User: The target is tRNA 2-thiouridine synthesizing protein A from Alphaproteobacteria.

Target sequence: MSTQDRLPETNADADAVPHDATAGDVPTELDLRGLNCPMPVLRTAKALRPLIFGARISVLASDPLARIDIPHFCREHGHVLEECDTTGEALRFVIRKGMGPETGS

Starting minibinder: HLSPKERREERAELLREEAKALISLNNYVIDQSEAAKSRGEEEERKKYMKMAYPNLKEALKSYLNALPEITPEAIEVIKSFKRVEERYKEVISQ

Co-folded model of the target and the binder:
């Protein structure tokens, strides 16, 4: 986001206020716990396909490899990984649909 | 509702997509392992490969169990996994 690029990422600004509270309106959640990779990525890709750009989904996964697979998938397809919580028993990702460099740019 | 023929075609497409995803993930793990190696970060490389390899092996096993027959895509998945295994053996061997 260009607005966010012109602001310091972390410091000085009063961004100590949790933006998560305002962006914490979690969209439809896919519960993909119990699936081995790459199935969480494939199900996430399928769920994202019909969405408009800028729409979000939330994903729950339990396969430890998802902490690598999901972020890699997002980068590969130009989606924005807005949240990645790997501290709990389940892994939780919030993904915003975008257009990425998969078009060979 | 899909016909039996359409259902078989959909399953075959899903298995091809799974193969592509596994190859991409295997290659990414290799790239991350090689990057750590080139930076001299052997402890981080070892920790990374110790987590990634067993899980990738399990993913390969699940994929192969779902196949009715060996396909050209399956051969490519196996080849990419063997390259991961080579990096794993490098970090485990003293």
């Amino acid at each position: 986001m260009s607005t966010q690029d012109r602001l310091p990422e972390t410091n000085a600004d009063a961004d100590a206020v949790p933006h998560d509270a305002t962006a914490g309106d979690v969209p439809t959640e896919l519960d993909l716990r119990g699936l081995n990779c790459p199935m969480p990525v494939l199900r996430t890709a399928k769920a994202l396909r019909p969405l408009i750009f800028g729409a979000r989904i939330s994903v729950l996964a339990s396969d430890p490899l998802a902490r690598i697979d999901i972020p890699h998938f997002c980068r590969e397809h130009g989606h924005v990984l807005e949240e990645c919580d790997t501290t709990g028993e389940a892994l939780r990702f919030v993904i915003r649909k975008g257009m990425g460099p998969e078009t060979g740019s | 509702h899909l016909s039996p023929k359409e259902r078989r075609e959909e399953r075959a497409e899903l298995l091809r997509e799974e193969a592509k995803a596994l190859i991409s993930l295997n290659n990414y793990v290799i790239d991350q392992s090689e990057a750590a190696k080139s930076r001299g970060e052997e402890e981080e490389r070892k920790k990374y490969m110790k987590m990634a390899y067993p899980n990738l092996k399990e993913a390969l096993k699940s994929y192969l169990n779902a196949l009715p027959e060996i396909t050209p895509e399956a051969i490519e998945v196996i080849k990419s996994f063997k390259r991961v295994e080579e990096r794993y053996k490098e970090v485990i061997s003293q």

Advisor: All structures and effects on binding here are computed with a model rather than measured.

User: What does L25Y do to the binder?

Advisor: It ranks far lower than the starting design, which is our reference. L25, on the binder's first helix, rests against target L65 and D69, and with tyrosine there the model finds no reliable pose. The ring may be too large for the space leucine fills.

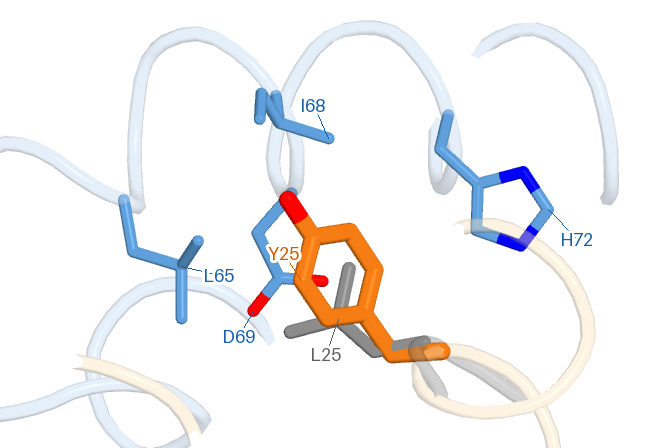
L25Y laid onto the earlier pose, with the old side chain in gray, the new one in orange, and target L65, I68, D69 and H72 in blue. Here and below, any dashes link polar atoms that lie close in one sampled model; a bond that most other predictions lack is treated as absent in the text.

User: And L25H at the same position?

Advisor: This mutant also ranks far worse. Its placement is uncertain, so no new contacts can be trusted. A flat, polar ring is probably a poor substitute for leucine against the hydrophobic target L65.

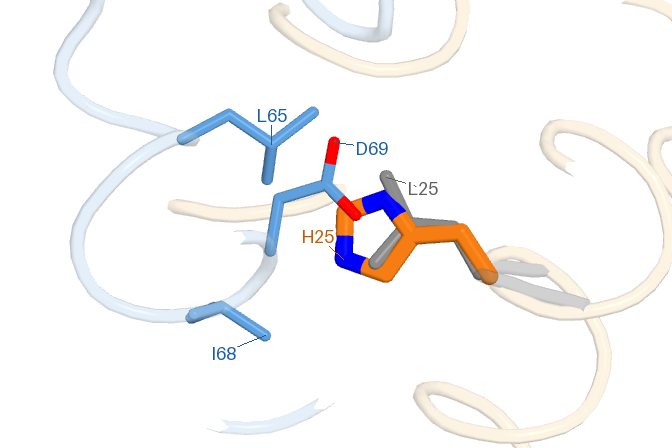
L25H overlaid on the earlier pose, with target L65, I68 and D69.

User: How does L22F compare?

Advisor: It ranks about the same, so the reference keeps L22. Both side chains reach from the first helix to target P38, and binder N55 gains a contact with target P64. The ring seems to be accommodated without adding much.

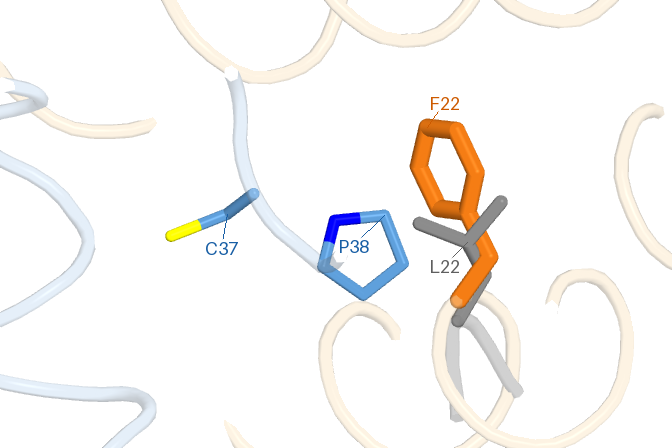
L22F beside target C37 and P38.

User: What about A21G?

Advisor: That change is expected to hurt badly. A21, on the first helix, sits against target P38, whereas the glycine mutant has no dependable pose. Losing the methyl group may remove a snug contact and loosen the helix as well.

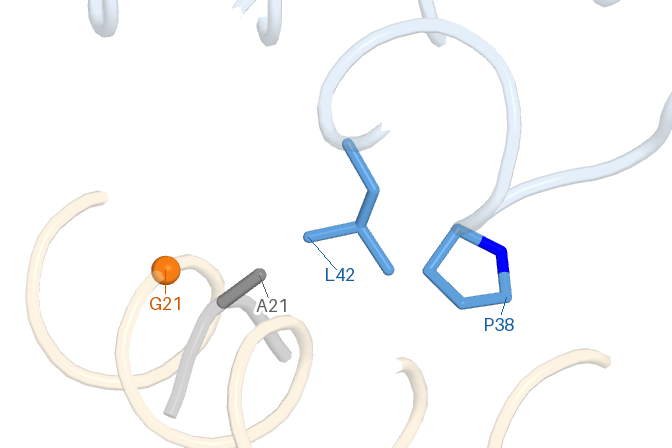
A21G with target P38 and L42.

User: How does E17W fare?

Advisor: It is far inferior by the score. E17, on the first helix, only grazes target L42, yet with tryptophan the binder cannot be placed confidently. So faint a contact hardly explains the drop, which may come from the added bulk.

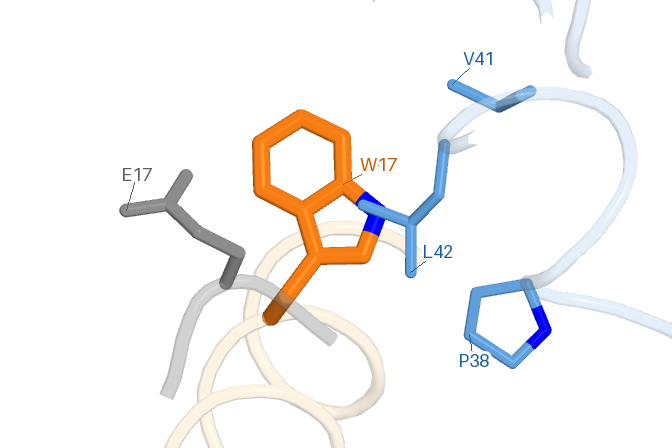
E17W with target P38, V41 and L42.

User: What happens with N55I, on the second helix?

Advisor: The mutant ranks much lower. Binder N55 lies against target L65, and isoleucine leaves the pose unresolved. A branched, nonpolar side chain may be ill suited to a site near the acidic target D63.

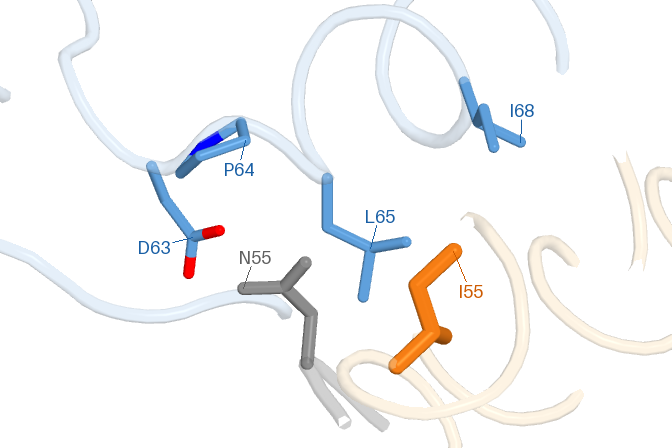
N55I overlaid on the earlier pose, with target D63, P64, L65 and I68.

User: And E18Y, back on the first helix?

Advisor: It ranks worse. Binder E18 touches target P38 and L42, while tyrosine keeps P38 and trades L42 for M39. Binder M51 also picks up target R67. The new contacts apparently do not make up for what glutamate provides.

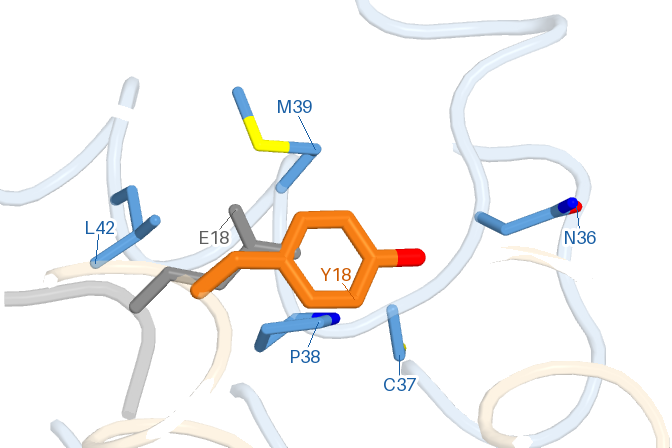
E18Y with target N36, C37, P38, M39 and L42.

User: What is predicted for S24Y?

Advisor: It is expected to hurt a great deal. S24, on the first helix, hydrogen bonds to target H72 and E76, and the mutant has no trustworthy pose. Tyrosine also has a hydroxyl, but probably holds it too far from the backbone to make those bonds.

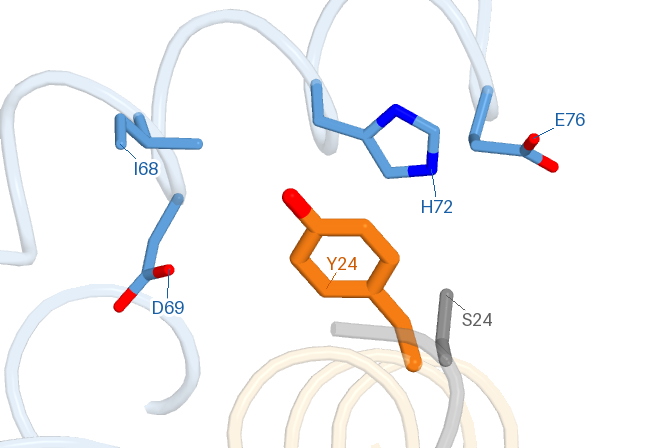
S24Y with target I68, D69, H72 and E76.

User: Where does E17I land?

Advisor: It ranks lower than the reference. Glutamate's light touch on target L42 gives way to an uncertain pose. As with tryptophan, a bulky hydrophobic group seems unwelcome here, though the contacts do not show why.

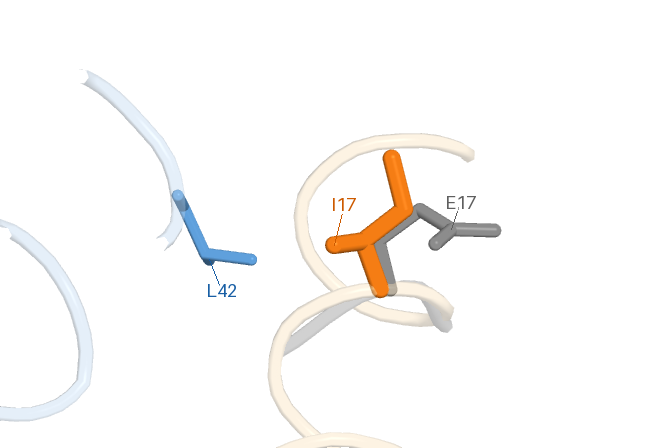
E17I overlaid on the earlier pose, beside target L42.

User: What does Y28A do?

Advisor: It ranks higher and becomes the new reference. Y28, on the first helix, lies against target I68 and H72 and hydrogen bonds to R75. Alanine keeps only H72, but binder A21 now reaches target L42, and binder V29 meets target I68. Removing the ring may let the helix settle closer, outweighing the lost hydrogen bond.

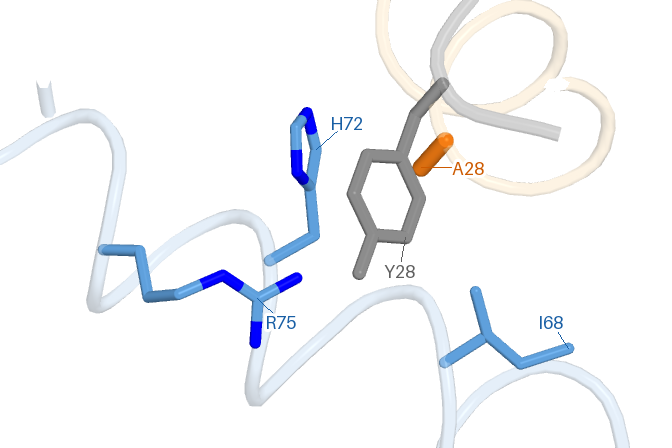
Y28A with target I68, H72 and R75.

User: With A28 in place, how does L56I do?

Advisor: This mutant is inferior by the score. Both residues reach from the second helix to target L65, so the contacts alone do not explain it. Isoleucine branches closer to the backbone, which may suit the packing or the helix less well.

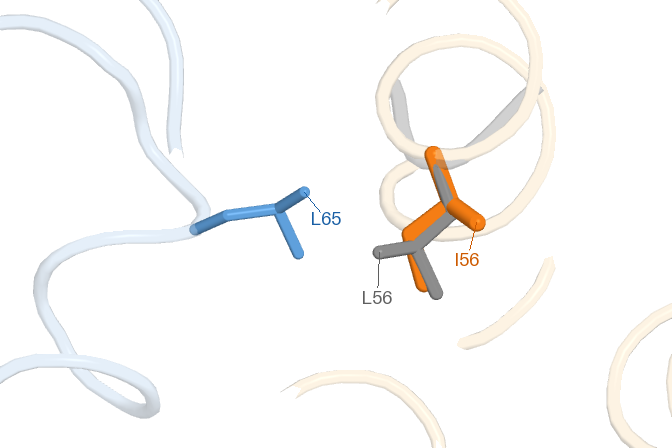
L56I beside target L65.

User: What about N55K?

Advisor: It is expected to help greatly, and it joins Y28A in the reference. Where asparagine touches target L65, lysine extends along target D63, P64 and L65 and forms a salt bridge with D63. Its hydrocarbon stem likely supplies packing while its tip pairs with the acid, something isoleucine cannot do.

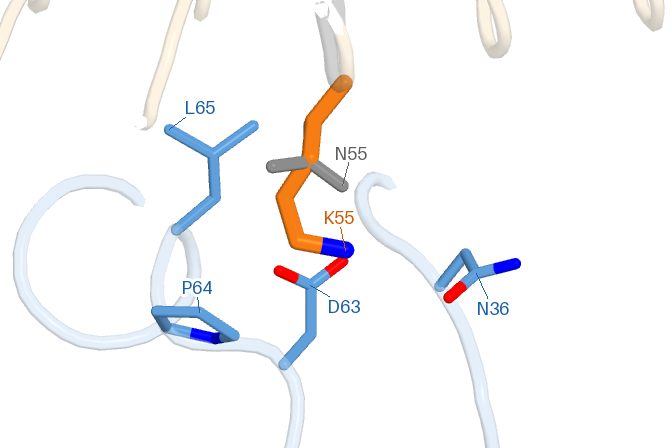
N55K with the old binder laid onto the new pose, showing target N36, D63, P64 and L65.

User: How does Y48L compare with that?

Advisor: It ranks better, so the reference takes this change too. Before the change, Y48 on the second helix only brushes target R67 and I68. Leucine keeps a faint contact with I68, and the pose shifts. The smaller side chain may let the binder seat more comfortably, but no new contact accounts for the gain.

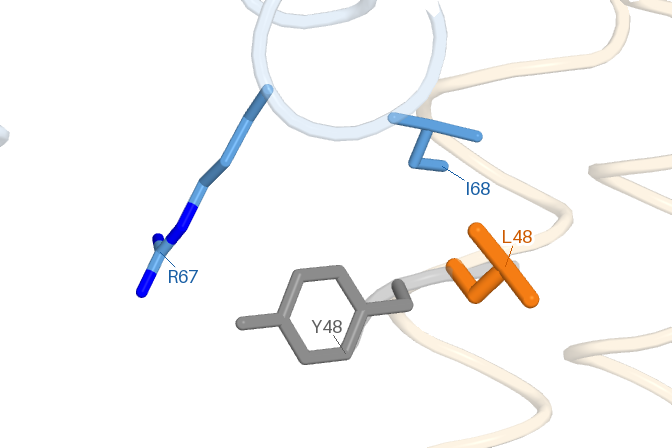
Y48L with target R67 and I68.

User: And Q32Y?

Advisor: That mutant ranks far worse. In the reference, Q32 on the first helix leans on target I68, and with tyrosine the model settles on no clear pose. A rigid ring may crowd a spot where flexible glutamine fits.

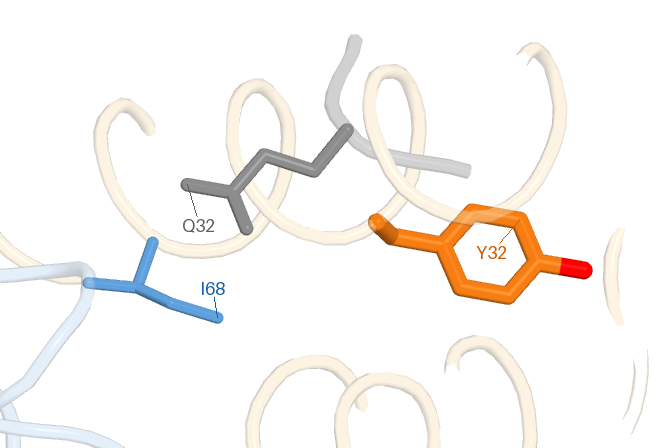
Q32Y overlaid on the earlier pose, beside target I68.

User: What is the effect of E13D?

Advisor: The ranking is essentially unchanged, and E13 stays. Neither residue at this first-helix position keeps a steady contact with the target, which is probably why shortening the side chain while keeping its charge matters little.

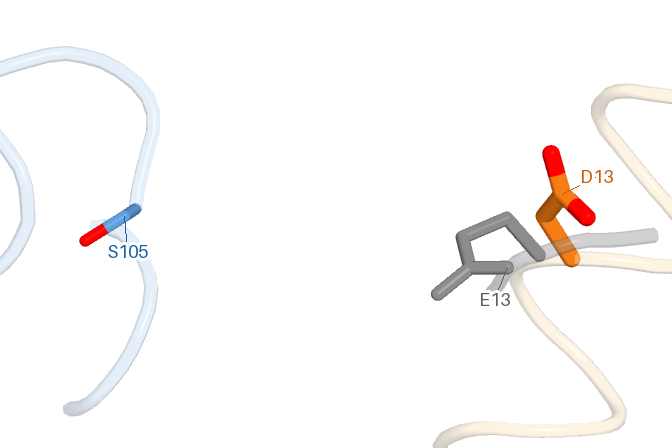
E13D shown with target S105.

User: How does L25R fare?

Advisor: It is far inferior by the score. Binder L25 rests against target D69 in the reference, so arginine might seem a natural partner, but no reliable pose emerges. Together with tyrosine and histidine, this suggests that leucine's shape and nonpolar character matter more than a possible charge pair.

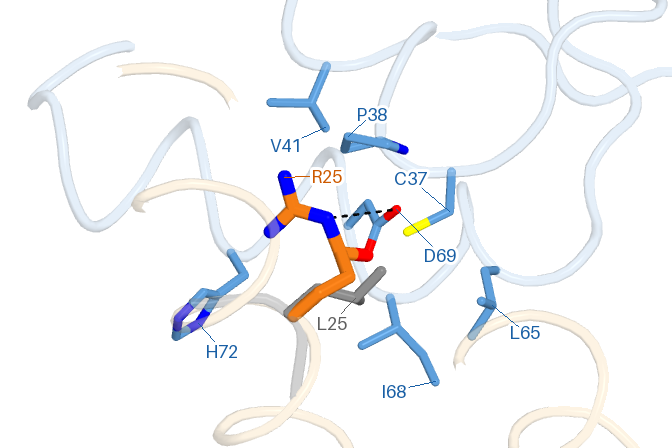
L25R with target C37, P38, V41, L65, I68, D69 and H72.

User: What about E17G?

Advisor: It ranks level with the reference, which keeps E17. Glycine, like glutamate, makes only glancing contact with target L42. The side chain therefore looks dispensable, and the penalties for tryptophan and isoleucine probably come from what they add.

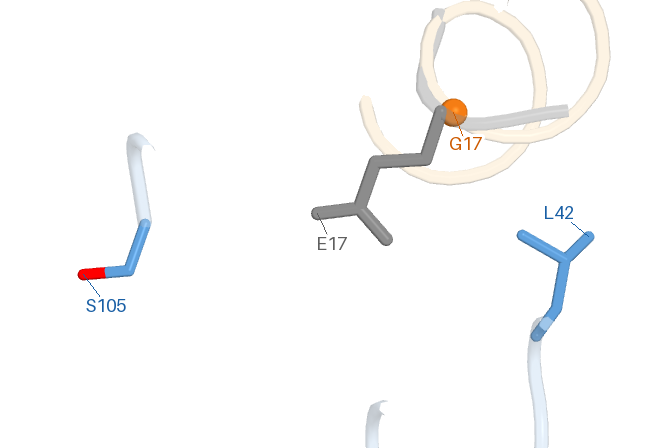
E17G with target L42 and S105.

User: Which design is best overall?

Advisor: The one carrying Y28A, Y48L and N55K, which ranks far higher than the start and has a confidently predicted interface.

Final sequence: HLSPKERREERAELLREEAKALISLNNAVIDQSEAAKSRGEEEERKKLMKMAYPKLKEALKSYLNALPEITPEAIEVIKSFKRVEERYKEVISQ

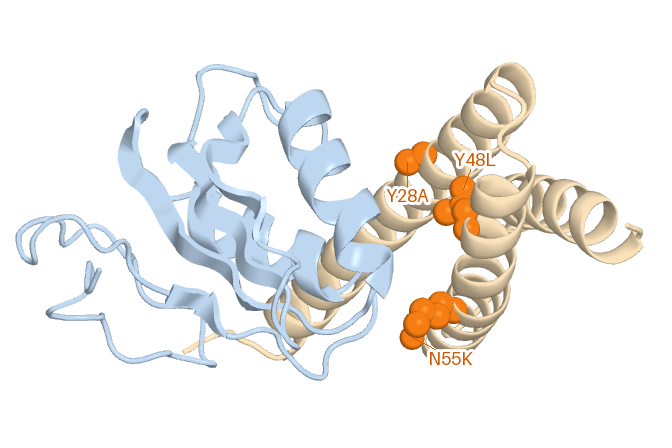
The final complex, with the target in pale blue, the binder in pale orange and the side chains changed from the start as orange spheres.

User: What does this target want from a binder?

Advisor: The predictions favor two helices that fit closely against it. On the binder's first helix, E18, A21 and L22 cover the hydrophobic patch formed by target P38, M39 and L42. Glutamate is preferred to tyrosine at 18 and alanine to glycine at 21, while 22 accepts leucine or phenylalanine. Further along, the small, polar S24 hydrogen bonds to target H72 and E76, and the aliphatic L25 meets target D69. A compact A28 sits on target H72, with binder V29 and Q32 against target I68.

On the second helix, M51, K55 and L56 gather around target L65. Lysine at 55, which pairs with target D63, brings the largest predicted gain. Leucine is favored over isoleucine at 56 and over tyrosine at 48.

The predictions argue against tyrosine at binder positions 24, 25, 28 and 32, histidine or arginine at 25, isoleucine at 55, and bulky hydrophobic residues at 17, even though that position lies at the edge of the interface.